Variants of a minibinder against MraZ

The target was MraZ, a transcriptional regulator from Bacillota; the chain used may represent only one domain of the protein. Its binding site spanned helices, strands and loops, with hydrophobic and aromatic side chains lying among charged ones.

Target sequence: MFMGTYYNSIDAKNRMIVPSEFREELGYECVITRSIDRCLTIYSMEEWNQQMEKISRLPESDESVRMFIRYTYANARKREFDKQGRIIIPPELIRYAGIEKELVTMGVMKRIEIWSREIWETPENAGTMDGEDFAAALKKYNF

Starting binder, 67 residues: MRISERFIRAGEDPDLTEAAVAEARRRFSDESTETQRLFLGQFAVINDDNPAAVEGAQRMIDVLRRQ

Structure prediction before any mutation:
Amino acid sequence: MFMGTYYNSIDAKNRMIVPSEFREELGYECVITRSIDRCLTIYSMEEWNQQMEKISRLPESDESVRMFIRYTYANARKREFDKQGRIIIPPELIRYAGIEKELVTMGVMKRIEIWSREIWETPENAGTMDGEDFAAALKKYNF
Amino acid sequence: MRISERFIRAGEDPDLTEAAVAEARRRFSDESTETQRLFLGQFAVINDDNPAAVEGAQRMIDVLRRQ
């Protein structure tokens, strides 16, 4: 389980330090991919494999399923941590998430989210969302 | 609001479906309609333990196919 918020940056070689608290659970490697929320997501290999097992149950005789599988794997990269606990973020993912320099790295239960700090601090994405999301979840689940 | 939250709400309230698709088109204007459908499919698989998210994703995919 991942939790906590960390502020870091990419270096000139598009590398980021993954917090040591997260690396303790990730081990030596992870998967980085796109999120529909225009951020990046890091999964442990175990969690990634569980997600891919769900996809593997889809009927590959269906062309749409084959295209979905291809797209899912094409947008994901396995990364190993270097000695300083860094991974290289692929340039296409940097562009997708709008990352310039500064990052917000957050643990969200089974995944890690990586945001451009500038985008994260935009009211559309961060401040209003947290309060409204929590209230909606409480109401929806009778808390 | 995150686009993923808009999709979950649209799954719970079908009247929000076209608004959620319109917002997705706005935020993903640099992606093809086919890619947008694949994002929704991936979202549904990741959230398969939430029936509303799965149903909402399918409705939004159907809207994208009609365009």

Nothing was measured in a lab: structures and outcomes alike were computed.

In the starting design, the binder's first few residues gathered around target Ile36 and Asp37, which sit in a loop. Phe28, in the binder's second helix, lay against target Ile36, Arg38 and Tyr96. The third helix ran across target Met67, Phe68 and Tyr71 toward Lys54.

Trial 1 paired Ile3Lys in the first helix with Val45Ile in the third. As I read the prediction, this was a large loss for binding. Binder Ile3 had rested against target Ile36 and Asp37, with a backbone hydrogen bond to the latter, while binder Val45 had touched target Lys54 and Phe68. The variant could not be placed reliably on the target. A charge beside the hydrophobic Ile36 may have been costly, or the larger residue at position 45 may have been crowded. Neither edit was kept.

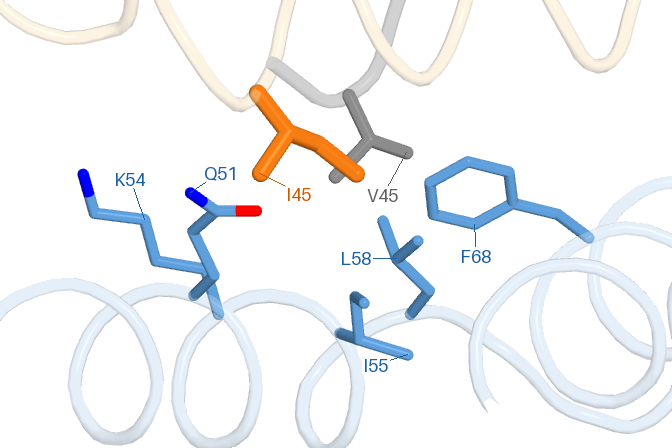
Val45Ile, with the old side chain in gray, the new one in orange, and target Gln51, Lys54, Ile55, Leu58 and Phe68 in blue. The close-ups each come from a single predicted structure, whose polar contacts are dashed; the text goes by what most predictions agree on, which may be fewer bonds.

Trial 2 combined Glu5Arg in the first helix with Phe28Leu. At a glance, the pair seemed to hurt predicted binding badly. Binder Glu5 had no stable contact with the target, whereas Phe28 had met target Ile36, Arg38 and Tyr96. Losing that flat ring is the more obvious suspect, but the modelled complex was too uncertain to read, and the charge reversal could also have mattered. The starting design stayed in place.

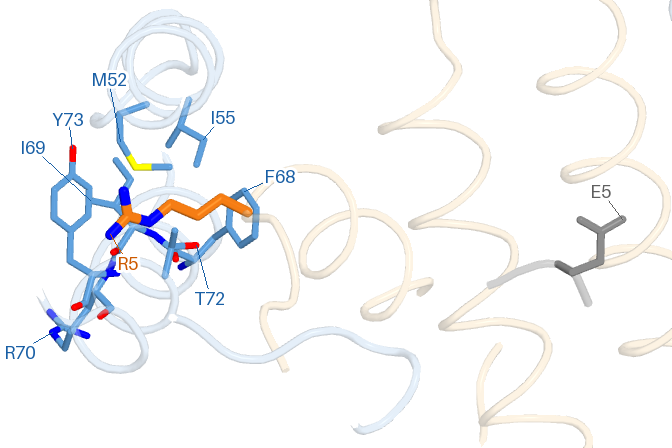
Glu5Arg, with the variant laid onto the earlier design's pose, shown with target residues including Met52, Ile55, Phe68, Arg70 and Tyr73.

Trial 3 made Asp48Asn, in the loop after the third helix. With this edit, the binder was expected to bind about equally well. The aspartate had leaned on target Lys54 and formed a salt bridge with it. The neutral asparagine only grazed that lysine, and binder Val45 lost its contact with it too, which suggests that this design depended little on the salt bridge. The edit was not carried forward.

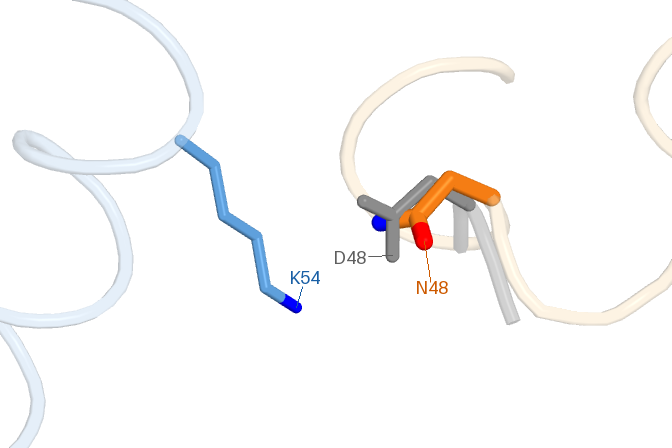
Asp48Asn beside target Lys54.

Trial 4 brought together Glu5Asp and Phe28His. To my eye, the computed result was a gain for binding. Binder position 5 still made no lasting contact. His28 preserved the phenylalanine's packing against target Ile36, Arg38 and Tyr96, and added hydrogen bonds to Arg38 and the backbone of Ile36, although binder Ile3 stopped packing against target Asp37. A ring that can also hydrogen bond plausibly suits this partly polar spot, but the histidine was not tested alone. With both edits, this became the best design so far.

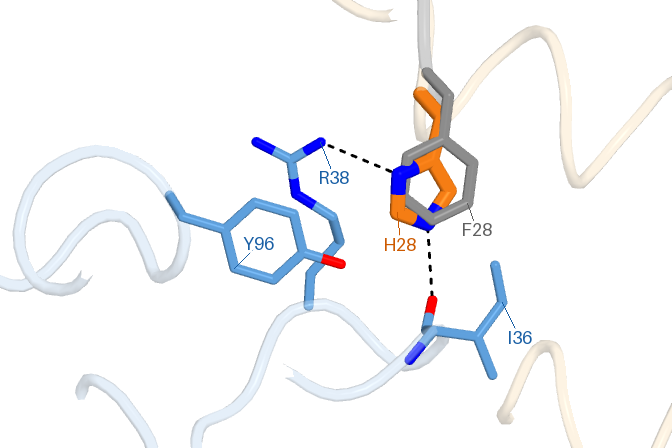
Phe28His among target Ile36, Arg38 and Tyr96.

Trial 5 changed two loop residues, with Arg2Lys and Glu31Trp. On a quick pass, these seemed to do great harm to modelled binding. Binder Arg2 had formed salt bridges with target Asp37 and Glu113, and binder Glu31 with target Arg34. No dependable arrangement emerged for the variant. Lysine keeps the charge but may not span two carboxylates as arginine can, and tryptophan cannot form a salt bridge, so either could have been responsible. Both were dropped.

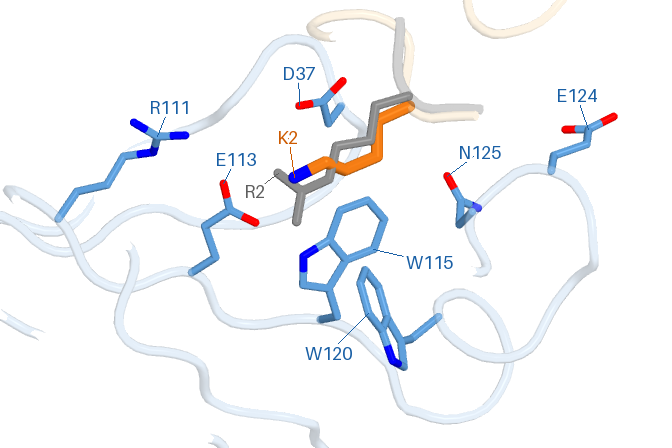
Arg2Lys with target residues including Asp37, Arg111, Glu113 and Trp115.

Trial 6 made Glu12Gly in the first helix. So edited, the binder was predicted to bind worse than the best design so far. The glutamate's salt bridge to target Lys140 disappeared, and glycine offered no steady contact in its place. Target Ile36 also lost binder Phe7 while gaining binder Leu40 and Phe43. The cost may have come from the missing charge pair or from glycine's tendency to loosen a helix. Glu12 was retained.

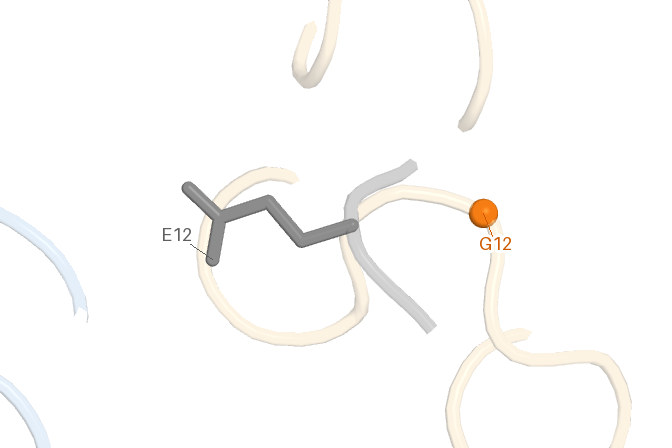
Glu12Gly, with the old binder laid onto the new pose and no target residue near enough to be drawn.

Trial 7 made Phe39Met in the third helix. As I see it, this was a gain for predicted binding. The phenylalanine had touched target Arg34, Ile36, Tyr71 and Tyr96, and methionine kept all but Arg34. Elsewhere, binder Leu40 settled against target Ile36, and binder Arg27 gained a hydrogen bond to target Asn125. A flexible hydrophobic chain may have fitted here more easily than a rigid ring, letting its neighbors adjust. Met39 joined the best design so far.

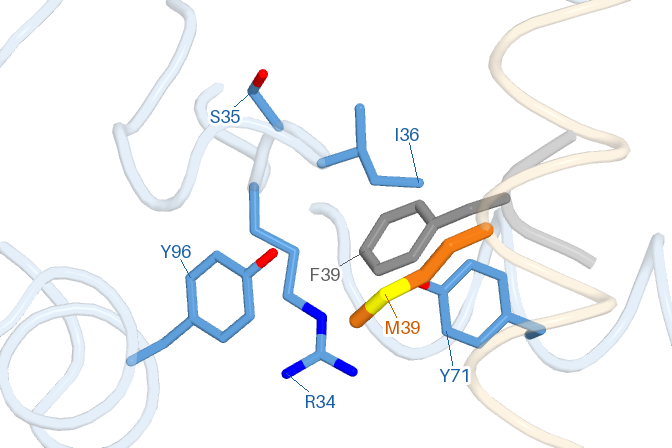
Phe39Met with target Arg34, Ser35, Ile36, Tyr71 and Tyr96.

Trial 8 made Ser4His, early in the first helix. In brief, it seemed to hurt computed binding. The serine had hydrogen bonded to target Asp37 through both backbone and side chain, and histidine kept only the backbone bond. New contacts from binder Gln42 to target Tyr71 and from binder Ile46 to target Gln51 apparently did not compensate. The small hydroxyl was probably a better partner for the aspartate, and Ser4 stayed.

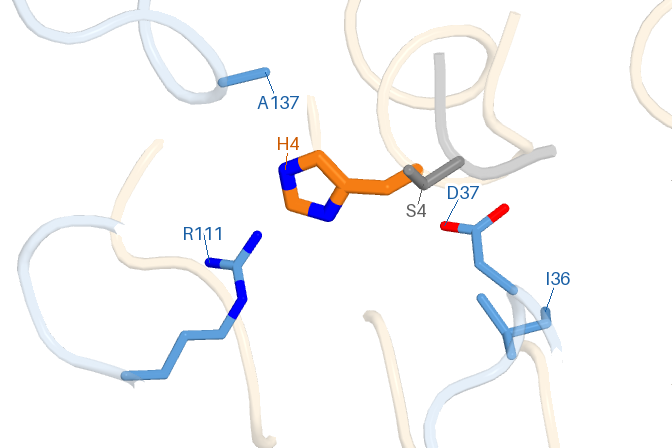
Ser4His with target Ile36, Asp37, Arg111 and Ala137.

Trial 9 paired Ser4Ala with His28Gln. With both made, the binder was expected to bind far worse. Alanine lost the side-chain hydrogen bond to target Asp37. Glutamine still bonded to the backbone of target Ile36, but gave up the histidine's packing and its hydrogen bond to target Arg38. Among other shifts, binder Arg2 lost its salt bridge to Asp37, while new ones linked binder Arg27 to target Glu124 and binder Glu31 to target Arg38. Loosening two holds on the same stretch of target may explain the size of the drop. Neither edit was kept.

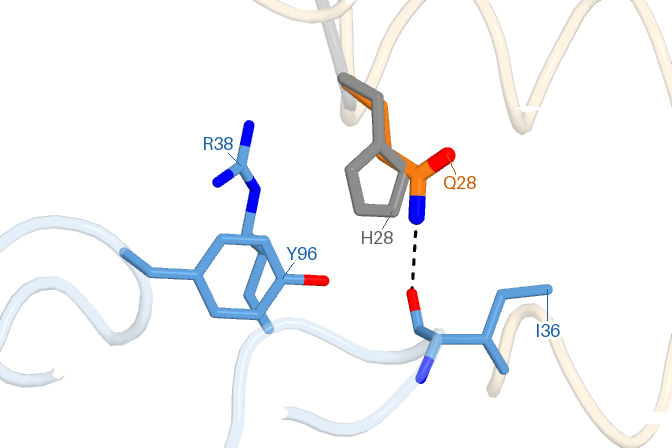
His28Gln with target Ile36, Arg38 and Tyr96.

Trial 10 combined Arg27Ser in the second helix with Asp48Glu. In my reading, the pair was a loss for modelled binding. Binder position 27 traded a hydrogen bond to target Asn125 for a backbone bond to target Arg38. Binder Glu48 touched target Lys54 but, despite its charge, made no salt bridge. Binder Met39 also came away from target Tyr96, and binder Leu40 from target Ile36. Since losing the Lys54 bridge had been tolerated in trial 3, the other changes may have mattered more. Both edits were set aside.

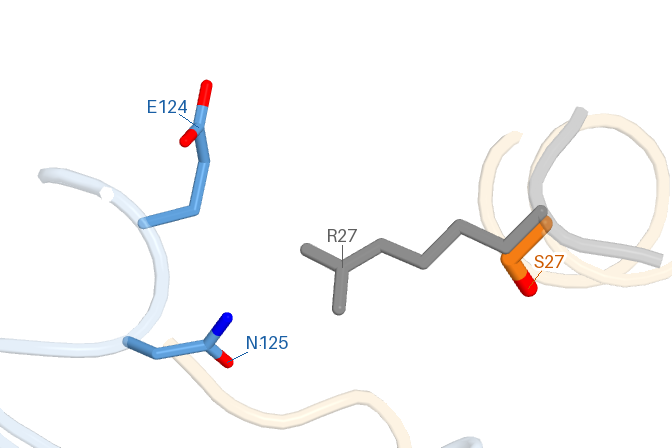
Arg27Ser near target Glu124 and Asn125.

Trial 11 joined His28Gln to Ile46Phe in the third helix. On a quick look, the combination seemed neutral for predicted binding. Binder Gln28 kept the bond to the backbone of target Ile36 and lay against Arg38, but lost the histidine's other contacts, and binder Arg27 switched from target Asn125 to Glu124. Where binder Ile46 had only brushed target Tyr43, Gln51 and Lys54, phenylalanine nestled against target Tyr43, Trp48, Gln51 and Met52. A gain at one position may have offset a loss at the other. The best design so far was unchanged.

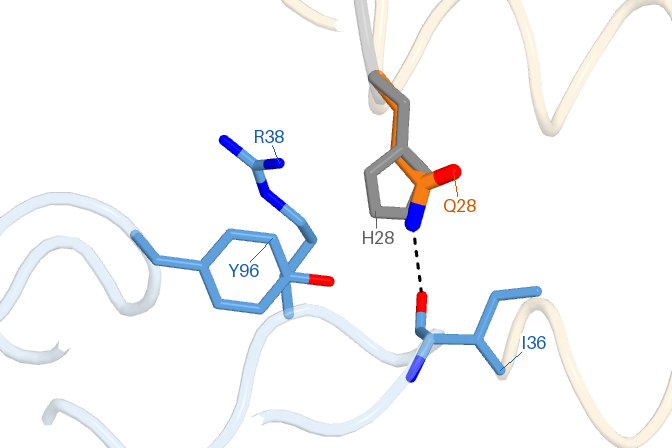
His28Gln beside target Ile36, Arg38 and Tyr96.

Trial 12 paired Ser4Glu with Ile46Phe. Carrying these edits, the binder was predicted to bind worse. Binder Phe46 again reached target Tyr43, Trp48, Gln51 and Met52. Binder Glu4 kept the backbone bond to target Asp37 and gained a salt bridge with target Arg111, but it lacked serine's side-chain bond and put negative charge close to target Asp37 and Glu113. That mismatch probably outweighed anything the new ring supplied. The pair was not adopted.

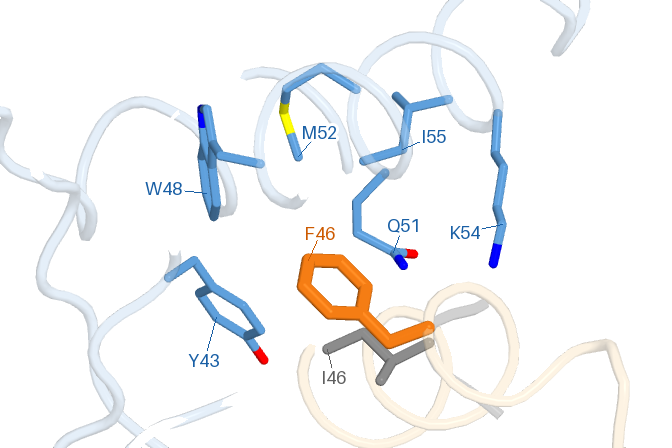
Ile46Phe with target Tyr43, Trp48, Gln51, Met52, Lys54 and Ile55.

Trial 13 made Arg2Tyr and Met39Ile. The way I see it, they were a large loss for computed binding. Binder Arg2 had paired with target Asp37 and Glu113, and binder Met39 had lain against target Ile36, Tyr71 and Tyr96. The variant's position on the target was too uncertain to assign new contacts. Tyrosine removes the positive charge, and branched isoleucine may fit poorly where methionine did. The resemblance to trial 5 points toward Arg2, though a second edit clouded both results. Neither edit went forward.

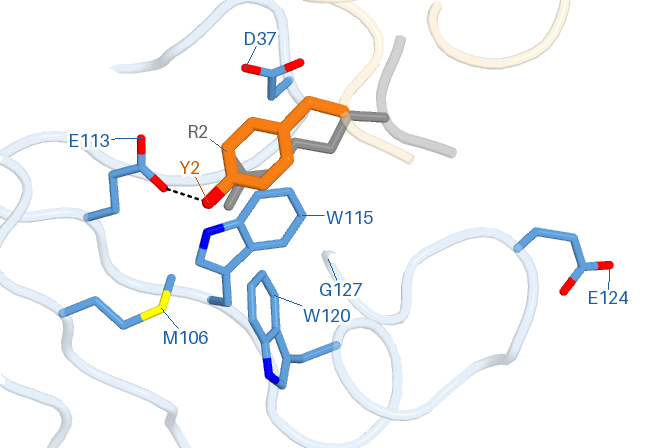
Arg2Tyr with target residues including Asp37, Met106, Glu113, Trp115 and Trp120.

Trial 14 combined Phe7Ile in the first helix with Ile46Phe. In short, the two seemed to help predicted binding greatly. Binder Ile7 rested on target Ile36, as the phenylalanine had. Binder Phe46 replaced the isoleucine's glancing contacts with packing against target Tyr43, Trp48, Gln51 and Met52, this time with binder Ser4 and His28 both intact. Covering that largely hydrophobic patch is a reasonable explanation, but Ile7 may also have contributed, and neither edit was tried alone. Both entered the best design so far.

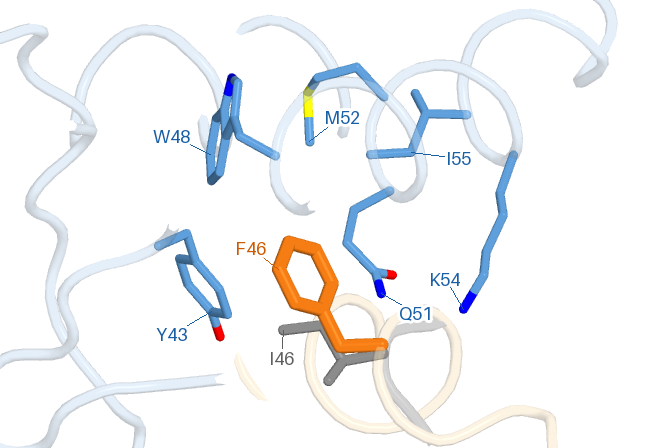
Ile46Phe among target Tyr43, Trp48, Gln51, Met52, Lys54 and Ile55.

Trial 15 made Asp48Trp. With that change, the binder was expected to bind worse. The tryptophan still touched target Lys54 but could not form the salt bridge, and binder Val45 lost both its packing and its backbone hydrogen bond to that lysine. Because asparagine had been tolerated here in an earlier design, bulk is a likelier cause than loss of charge alone. Binder Asp48 was retained.

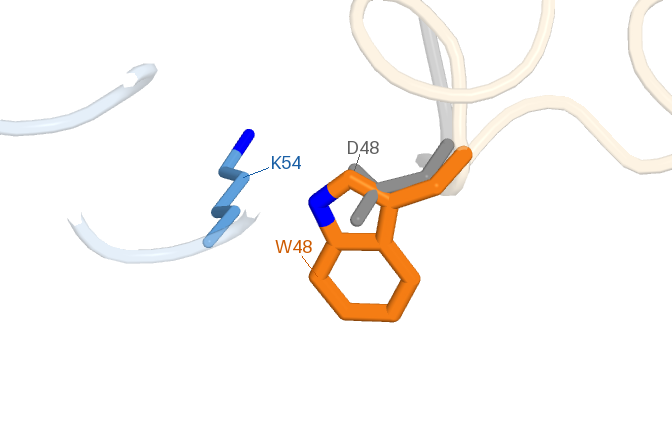
Asp48Trp beside target Lys54.

Trial 16 paired His28Glu with Leu38Ala in the third helix. I read the modelled result as a large loss for binding. Binder Glu28 lay against target Arg38 in a salt bridge and hydrogen bonded to target Tyr96, but no longer engaged target Ile36. Binder Leu38 had covered target Met67, Phe68 and Tyr71, whereas alanine reached only Tyr71. The new polar contacts apparently could not repay what was lost, though the blame cannot be divided between the edits. Both were discarded.

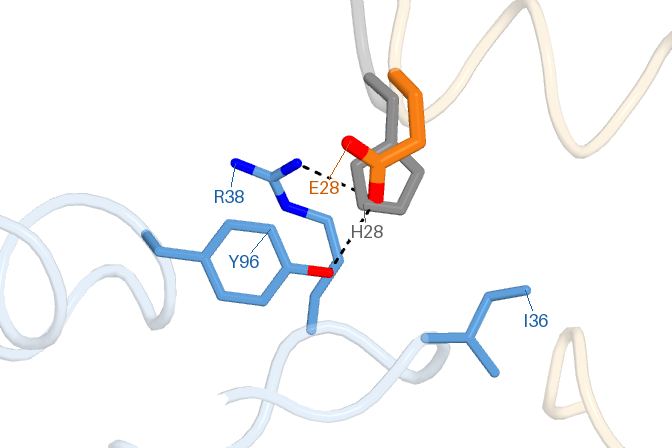
His28Glu with target Ile36, Arg38 and Tyr96.

The best design overall came from trial 14. It carried Glu5Asp, Phe7Ile, Phe28His, Phe39Met and Ile46Phe, ranked far above the start in predicted binding, and had a confidently modelled interface.

Final binder: MRISDRIIRAGEDPDLTEAAVAEARRRHSDESTETQRLMLGQFAVFNDDNPAAVEGAQRMIDVLRRQ

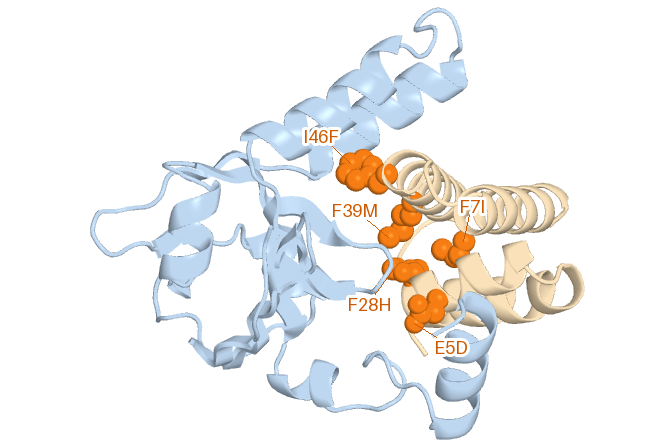
The whole final complex, with the target in pale blue, the binder in pale orange and the side chains that differ from the start as orange spheres.

The predictions favored a binder that surrounded target Ile36, Asp37 and Arg38. Arginine at binder position 2 paired with target Asp37 and Glu113, and a small hydroxyl at position 4 bonded to Asp37. Aliphatic side chains at binder positions 3, 7 and 40 enclosed Ile36, together with a flexible methionine at 39, the only improvement isolated by a single edit. At position 28, the favored designs carried histidine, which both packed and hydrogen bonded.

Along the third helix, the predictions favored broad hydrophobic coverage: binder Leu38 over target Met67, Phe68 and Tyr71, binder Gln42 and Val45 against target Phe68, and an aromatic ring at binder position 46 against target Tyr43, Trp48, Gln51 and Met52. At the edge, a short polar residue at binder position 48 suited target Lys54.

The predictions argued against histidine at binder position 4, tryptophan at 48 and glycine at 12, even though Glu12 had no steady target contact in the final model. With less certainty, because the edits came in pairs, they also argued against placing a positive charge at 3 or a negative one at 4, replacing Arg2, shortening Leu38, or giving up the ring at 28.